# Minibinder substitutions against a lysophospholipid acyltransferase family protein

The target is a lysophospholipid acyltransferase family protein from Bacillota.

Target sequence: MFLKCIKVLAKGLMHLLFRFEMDDALVDKKGPFIICANHRSNWDAFAMFLASPMDTYIVGKKELSDIPIIGAFLRAIQMIPVDREGNDIAALRTMRKVLKEGHVLGIFPEGHRYDTRDLSHMKDGVAYLVQKAKVPVYCLYLESDYHFRSTFRVTLRDALPFETFVPYDSRAGRKDIMRLIYNSIYALNSGEEMSHDDSRC

Starting minibinder sequence: SNNRISKKKYRQIQALLRKIKQAKADGDEEGFDALIDEMEAAIADLGYNARRQIGNAFFVVDDAEDDDEFAAAISQFEQLAEELKEN

Computed backbone of the complex, before any changes:
């Protein structure tokens, strides 16, 4: 009941602010799974939350909860905060628990980089979660100019079932997992090259 | 204090660590995961600086890929917990 109300309000807001274009791409998928998307605006959290009818827990920086409207939304959906000064192991355990309970976890793997060991774990966090929770990943590509009434398009990429990640089951393999996710978000095939300086794992 | 682990909390952590080692040796994956969650809860109660240091050391235990890494991570964790123990 409460979740349905939040999704209706969030959908209404996105259609007010943007020409919001999203198919019912994940409507028939039951948790647990991870949603990954590119990230260029705080409004992207609304699109991520709306991608599935399931309870979807968004991972984000703690400071986002202070932004008007977006912060209230993130508090209402119980965003999983990354604690810049705290114990990241607690956040990772909360994320694993969410997946263990059959829910959906939304992550932006291209989040800001911080030069601390805690944020290094969050850089590889999706790969860690995939290895530990053994869940599929669904990638979204988000497109918008983020101006009032501009088009906001959400494209679902091909599923990455857990079997895709089995060859990369070690710590060293996490870089490969992140590369597969990056390539899925941006629709890059195995023959397309990234710049040697532009690895986004 | 923020930098120390009380004797009571230290004993709790050590008891959990022994159970974690046993679950690992037994191949009890569900028991191991449950004990990892219990240890995380115990670490969350620590003062800020102790929590950060112990939490990072424990992540290395949880993330170990083989028996040699696990043993080394456990040794480092025990050493750190001993160093941070009160009196």
């Amino acid at each position: 009941m409460f979740l349905k109300c939040i999704k209706v309000l969030a959908k209404g807001l996105m259609h007010l602010l943007f020409r919001f274009e999203m198919d019912d791409a994940l409507v028939d998928k039951k948790g647990p799974f991870i949603i990954c998307a590119n990230h260029r605006s705080n409004w992207d959290a609304f699109a991520m939350f709306l991608a599935s009818p399931m309870d979807t827990y968004i991972v984000g920086k703690k400071e986002l909860s202070d932004i008007p409207i977006i912060g209230a939304f993130l508090r209402a959906i119980q965003m999983i905060p990354v604690d810049r000064e705290g114990n990241d192991i607690a956040a990772l355990r909360t994320m694993r628990k969410v997946l263990k309970e059959g829910h959906v976890l939304g992550i932006f793997p291209e989040g800001h980089r911080y030069d601390t060991r805690d944020l290094s774990h969050m850089k590889d966090g999706v790969a860690y979660l995939v290895q530990k929770a053994k869940v599929p990943v669904y990638c979204l590509y988000l497109e918008s100019d983020y101006h009032f009434r501009s088009t906001f398009r959400v494209t679902l990429r091909d599923a990455l079932p857990f079997e895709t990640f089995v060859p990369y089951d070690s710590r060293a393999g996490r870089k490969d997992i992140m590369r597969l996710i990056y390539n899925s978000i941006y629709a890059l095939n195995s023959g397309e090259e990234m710049s040697h300086d532009d690895s986004r794992c | 204090s923020n930098n120390r682990i009380s004797k009571k909390k230290y004993r709790q952590i050590q008891a959990l660590l022994r159970k974690i080692k046993q679950a690992k040796a037994d191949g009890d994956e569900e028991g191991f995961d449950a004990l990892i969650d219990e240890m995380e809860a115990a670490i969350a109660d620590l003062g800020y600086n102790a929590r950060r240091q112990i939490g990072n050391a424990f992540f290395v235990v949880d993330d170990a890929e083989d028996d040699d890494e696990f043993a080394a991570a456990i040794s480092q964790f025990e050493q750190l917990a001993e160093e941070l123990k009160e009196n």

Every structure and every effect on binding described here is a computational prediction, not a measurement.

## Binder helices 2 and 3 and the adjoining loop

The first variant combines D33→A, G55→A and E65→A. In the starting binder, D33 in helix 2 grazes target R96, and G55 in helix 3 grazes target I89. The loop residue E65 rests against target S170 and R171, forming a salt bridge with the arginine and a hydrogen bond to its backbone. Would swapping the starting design for this variant improve predicted binding?

No, it is a large setback. The variant has no reliable predicted placement on the target, so its contacts cannot be read. Losing the E65 carboxylate is a plausible cause, but the added methyl group at 55 or the lost charge at 33 could also matter. The starting design remains the incumbent, the best design so far.

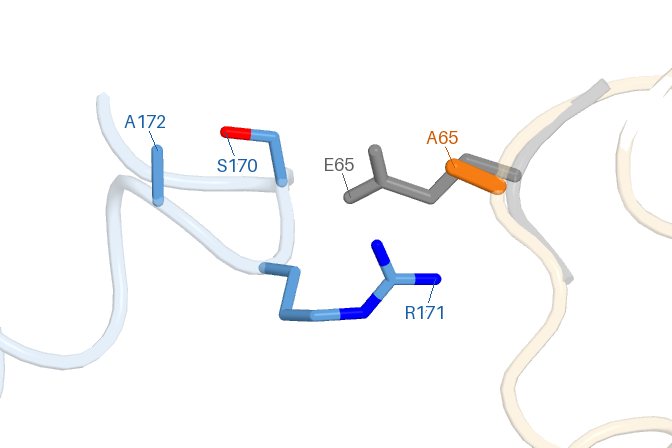
Binder E65→A near target S170, R171 and A172, with the variant laid onto the earlier pose, the old side chain in gray, the new one in orange and target residues in blue. These views use one predicted model apiece and draw its polar contacts as dashes; the description keeps to bonds found in a majority of the models.

Binder R51, in helix 3, has no lasting contact with the target. Does R51→T compromise predicted recognition?

No, recognition is essentially unaffected. T51 brushes target I89, and binder D62 gains a salt bridge with target K132. The arginine probably contributes little that can be lost. The incumbent stays.

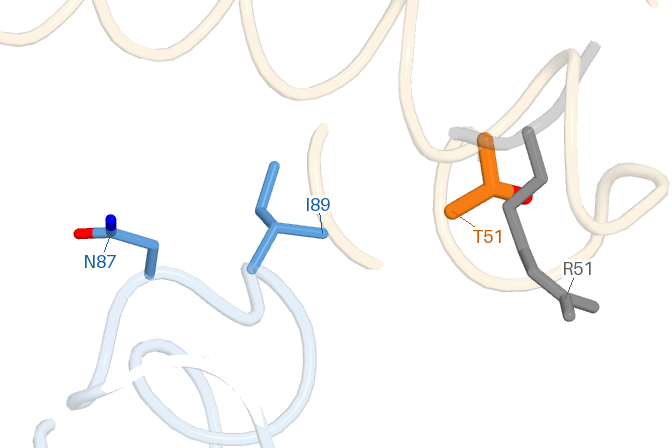
Binder R51→T with target N87 and I89.

D37→W puts a large aromatic ring in binder helix 2, where the aspartate only just reaches target R93. Which better describes this variant: a stronger predicted binder than the incumbent, or a weaker one?

Neither; it is predicted to bind about equally well. W37 lies against target R96, K97 and K100. Binder D62 gains a backbone hydrogen bond with target K132, while binder E65 stops resting on target S170. Covering flexible, charged side chains with a ring may simply earn little, and the substitution is dropped.

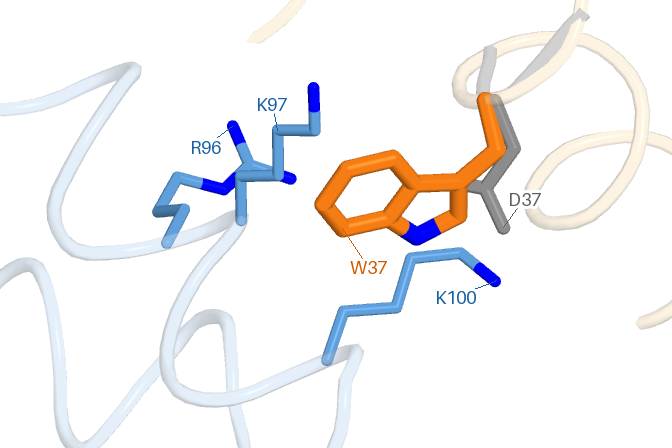
Binder D37→W with target R96, K97 and K100, the old binder laid onto the new pose.

F58→L exchanges a ring for a smaller aliphatic side chain in binder helix 3. F58 makes no consistent target contact. Would adopting this variant improve the modelled binding?

Yes, it is an improvement. L58 settles against target I89. Target R93 also changes partners, losing its packing with binder E40 and gaining a backbone hydrogen bond with binder D33 and a salt bridge with binder D37. Leucine probably fits the isoleucine better and may let helix 2 sit more favorably. This variant becomes the incumbent.

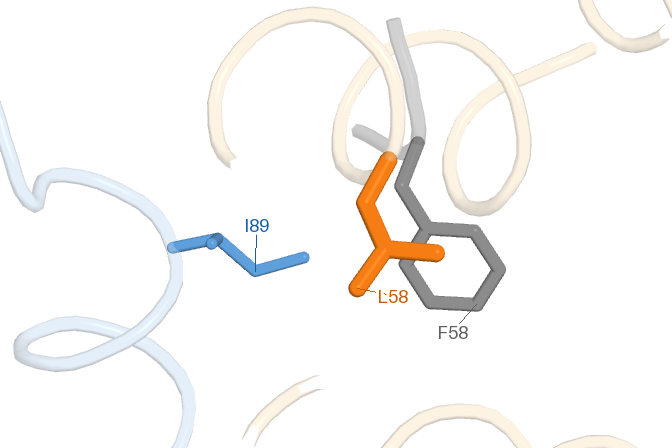
Binder F58→L with target I89.

## The acidic end of binder helix 3

The next variant carries D37→M, R51→F and D62→E. Binder D37 forms a salt bridge with target R93, and binder R51 now rests on target N87. Binder D62 forms salt bridges with target R93 and R96 and a hydrogen bond with target Y128. Are these substitutions predicted to compromise recognition?

Yes, recognition suffers. M37 and F51 only skim target K100 and A90, respectively. E62 keeps target R96 and Y128 but loses R93. Binder D33 loses its bonds to target R93 and R96, and binder E40 replaces binder I36 against R93. The disrupted network around that arginine is a likely cause, though no single substitution can be blamed. None is kept.

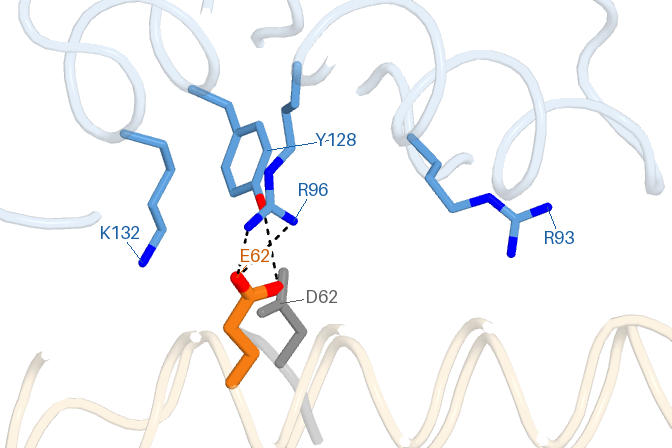
Binder D62→E with target R93, R96, Y128 and K132.

Now take E40→V, R52→T and D63→E together. Binder E40, in helix 2, lies against target A90, and binder R52, in helix 3, grazes target E85 and G86. Binder D63 forms salt bridges with target R171 and R174, plus a backbone hydrogen bond with R171. Is this variant expected to bind more strongly than the incumbent, or more weakly?

More strongly. V40 contacts both I89 and A90 of the target, while T52 has no persistent partner. E63 leans on target Y128 and keeps the backbone hydrogen bond and the R174 bridge, but loses the R171 bridge. Valine plausibly suits the nonpolar patch better than glutamate does, although its effect is not isolated. All three substitutions enter the incumbent.

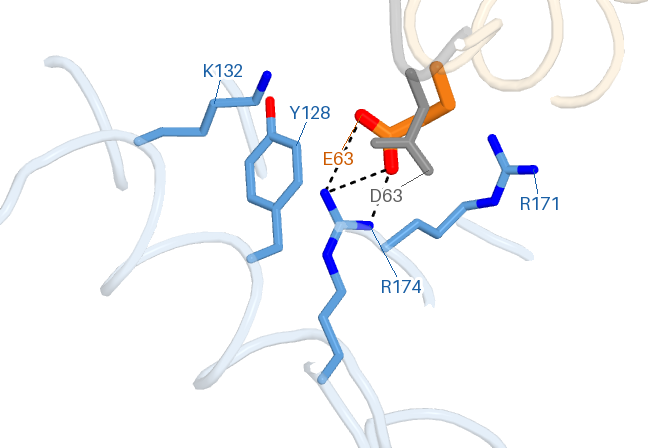
Binder D63→E with target Y128, K132, R171 and R174.

E63→D alone shortens the binder glutamate that contacts target Y128, R171 and R174, restoring the starting residue. Would swapping the incumbent for this variant improve predicted binding?

Yes, it would. D63 gives up the packing on target Y128 and again forms salt bridges with both target arginines, keeping its backbone hydrogen bond. The shorter side chain seems to place its charge better. This implies that the previous gain comes from V40, T52 or both, in spite of E63. The new incumbent carries V40, T52, L58 and D63.

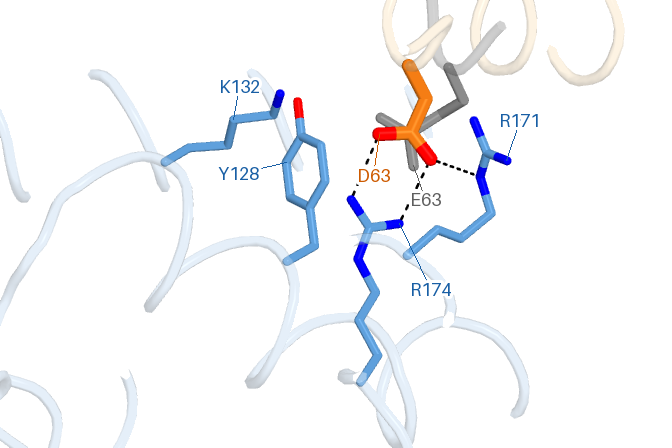
Binder E63→D with target Y128, K132, R171 and R174.

## Facing target R93 and R96

Binder D62 sits against target I89, pairs with target R93 and R96, and hydrogen-bonds to target Y128. Does D62→S compromise recognition in the prediction?

No, recognition is about the same. Yet S62 retains only a glancing contact with target I89, and binder R51 comes close to the like-charged target K62. The contacts do not explain why losing the salt bridges costs so little. The incumbent keeps D62.

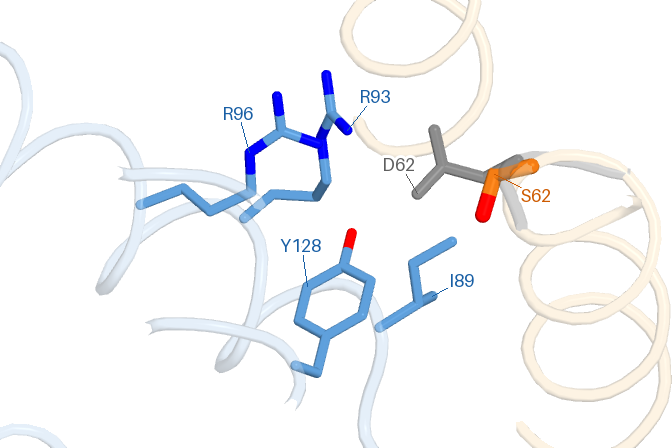
Binder D62→S with target I89, R93, R96 and Y128.

Another variant pairs D33→Q with I74→M. Binder D33 lies against target R93, shares a backbone hydrogen bond with it, and forms salt bridges with it and target R96. Binder I74, in helix 4, has no regular target contact. Which does the prediction describe: a stronger binder than the incumbent, or a weaker one?

A stronger binder. Q33 keeps the backbone hydrogen bond and replaces the salt bridges with hydrogen bonds to the same arginines. M74 has no regular contact either. A neutral amide may suit this already acidic binder face, or methionine may improve the binder's own packing; the variant cannot separate these possibilities. Both substitutions are carried forward.

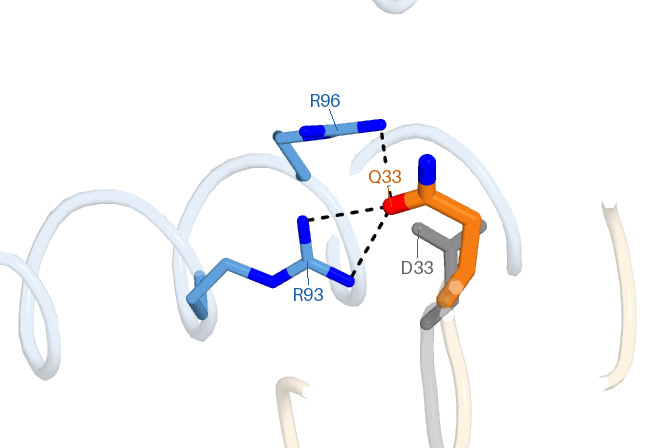
Binder D33→Q with target R93 and R96.

D62→T returns to the binder aspartate that engages target I89, R93, R96 and Y128. Would replacing the incumbent with this variant improve computed binding?

No, it is a severe setback. T62 makes only faint contact with target I89 and Y128, and binder Q33 loses its hydrogen bond to target R96. Binder Y48 gains packing on target D83, while binder R51 approaches the like-charged target K62. Serine also removes the charge and brings R51 near K62, so neither change is a sufficient explanation. Threonine's branch next to the backbone may instead strain the helix or fit this site poorly. D62 stays.

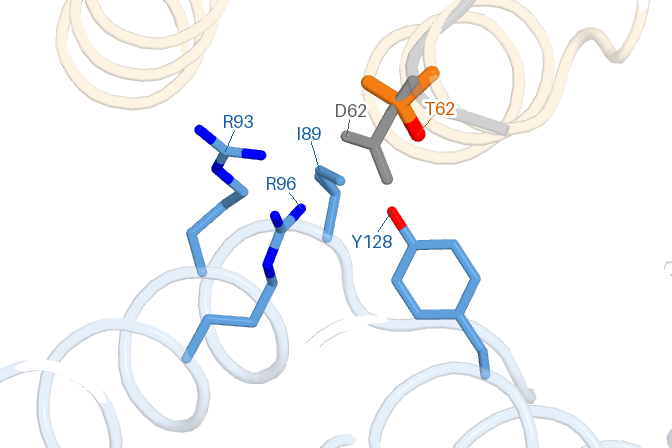
Binder D62→T with target I89, R93, R96 and Y128.

## The periphery of the interface

A50→V enlarges a residue of binder helix 3 that has no stable target contact. Is it predicted to compromise recognition?

No, recognition is effectively unchanged. V50 also finds no partner, although binder Y48 comes to rest on target D83. The position probably has room for the extra bulk without offering any use for it. The incumbent is retained.

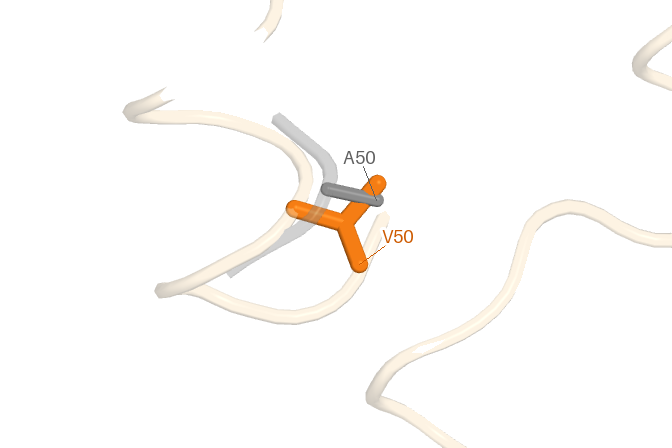
Binder A50→V, with no target residue near enough to be drawn.

Consider A34→D with A64→S. Binder A34, in helix 2, makes no sustained target contact, and binder A64, in the loop, brushes target R171. Is the variant a stronger predicted binder than the incumbent, or a weaker one?

Neither; the two are roughly equivalent. D34 stays out of the interface, S64 still only brushes target R171, and binder N56 gains packing on target N87. Both new polar groups probably face mostly solvent. Neither substitution is kept.

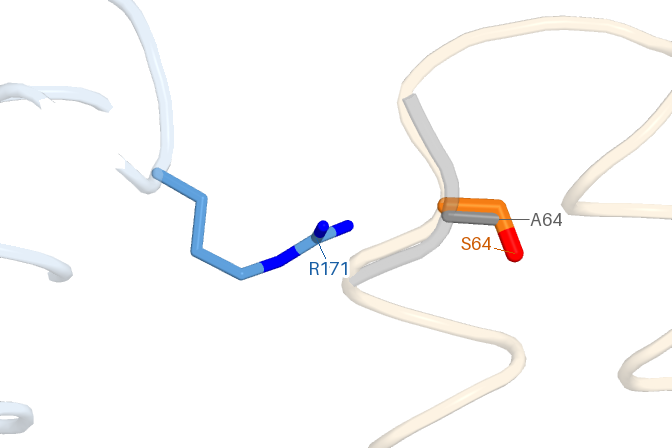
Binder A64→S with target R171.

## The nonpolar patch and its flanking arginines

One variant combines D37→L, F59→R and D63→E. Binder F59, in helix 3, nestles among target N87, I89, L92 and Y128. Binder D37 pairs with target R93, and binder D63 with target R171 and R174. Would trading the incumbent for it improve predicted binding?

No, it is a major setback, and no dependable bound arrangement emerges. Arginine at 59 would put a positive charge into a largely nonpolar patch bordered by target arginines, which is a likely cause. However, L37 cannot form a salt bridge, and E63 is already known to fare worse than D63, so the blame may be shared. The incumbent stands.

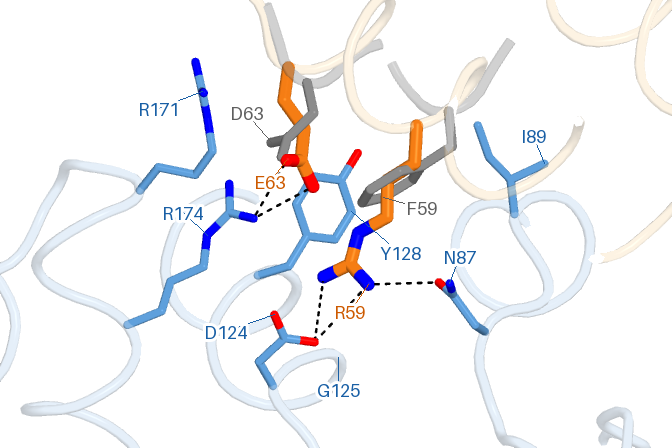
Binder F59→R and D63→E with target N87, I89, D124, G125, Y128, R171 and R174.

Q33→K, F59→L and A64→M also come together. Binder Q33 hydrogen-bonds to target R93 and R96, binder F59 covers the patch around target I89 and Y128, and binder A64 grazes target R171. Do these substitutions compromise modelled recognition?

Yes, severely. Again the binder cannot be placed with confidence. K33 may repel the target arginines, and leucine, though nonpolar, may fail to fill the space left by the ring. An effect of M64 cannot be excluded. All three are discarded.

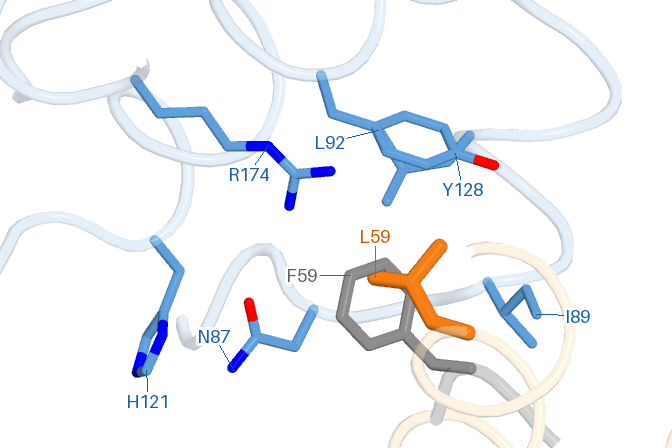
Binder F59→L with target N87, I89, L92, H121, Y128 and R174.

Q33→D with E69→D places aspartate at two sites facing arginines. Binder Q33 hydrogen-bonds to target R93 and R96, and binder E69, in helix 4, forms a salt bridge with target R171. Should we expect a stronger binder than the incumbent, or a weaker one?

The prediction is a weaker one. D33 keeps the backbone hydrogen bond and forms salt bridges with target R93 and R96, and D69 still pairs with target R171, so the contacts offer no clear explanation. The result agrees with a preference for glutamine at 33, but the shorter reach at 69 could equally be responsible. Q33 and E69 remain.

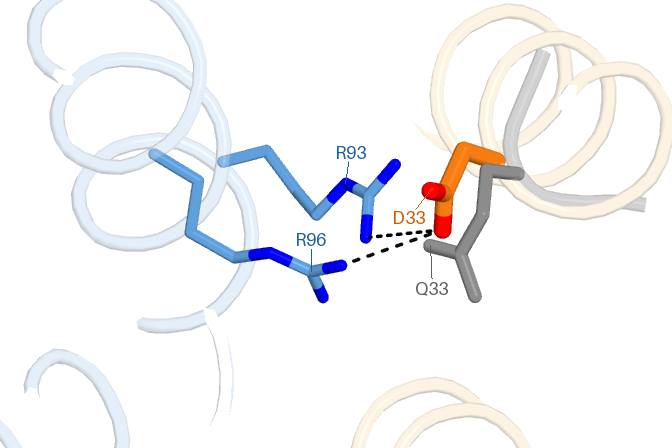
Binder Q33→D with target R93 and R96.

## What this target wants from a binder

The best design overall carries D33→Q, E40→V, R52→T, F58→L and I74→M, and is predicted to bind far better than the start.

Its sequence: SNNRISKKKYRQIQALLRKIKQAKADGDEEGFQALIDEMVAAIADLGYNARTQIGNALFVVDDAEDDDEFAAAMSQFEQLAEELKEN

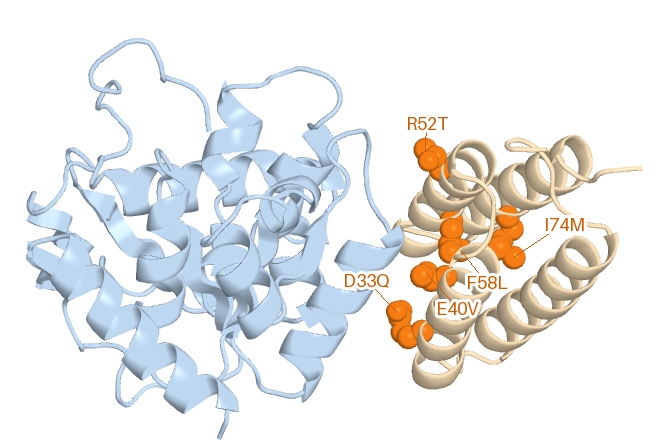
The whole final complex, with the target in pale blue, the binder in pale orange and the side chains that differ from the start as orange spheres.

The predictions favor a nonpolar center around target I89, supplied by binder V40, L58 and F59, with F59 also reaching target L92 and Y128. Leucine beats phenylalanine at 58 as a single substitution. The case for valine at 40 and an aromatic ring at 59 rests on contacts and combined substitutions.

Around that center, they favor acidic or polar partners for the target's arginines. Binder Q33, D37 and D62 serve the R93 and R96 side, while binder D63, E65 and E69 serve the R171 and R174 side. Shape matters along with charge: aspartate beats glutamate at 63, and position 62 tolerates serine but not threonine.

Besides T62 and E63, the predictions argue against combinations that replace F59, remove the E65 carboxylate, put positive charges near the target arginines or loosen the network around target R93. The substitutions tried alone at binder positions 37, 50 and 51 add contacts without a predicted gain, so a new contact is not in itself evidence of a better design.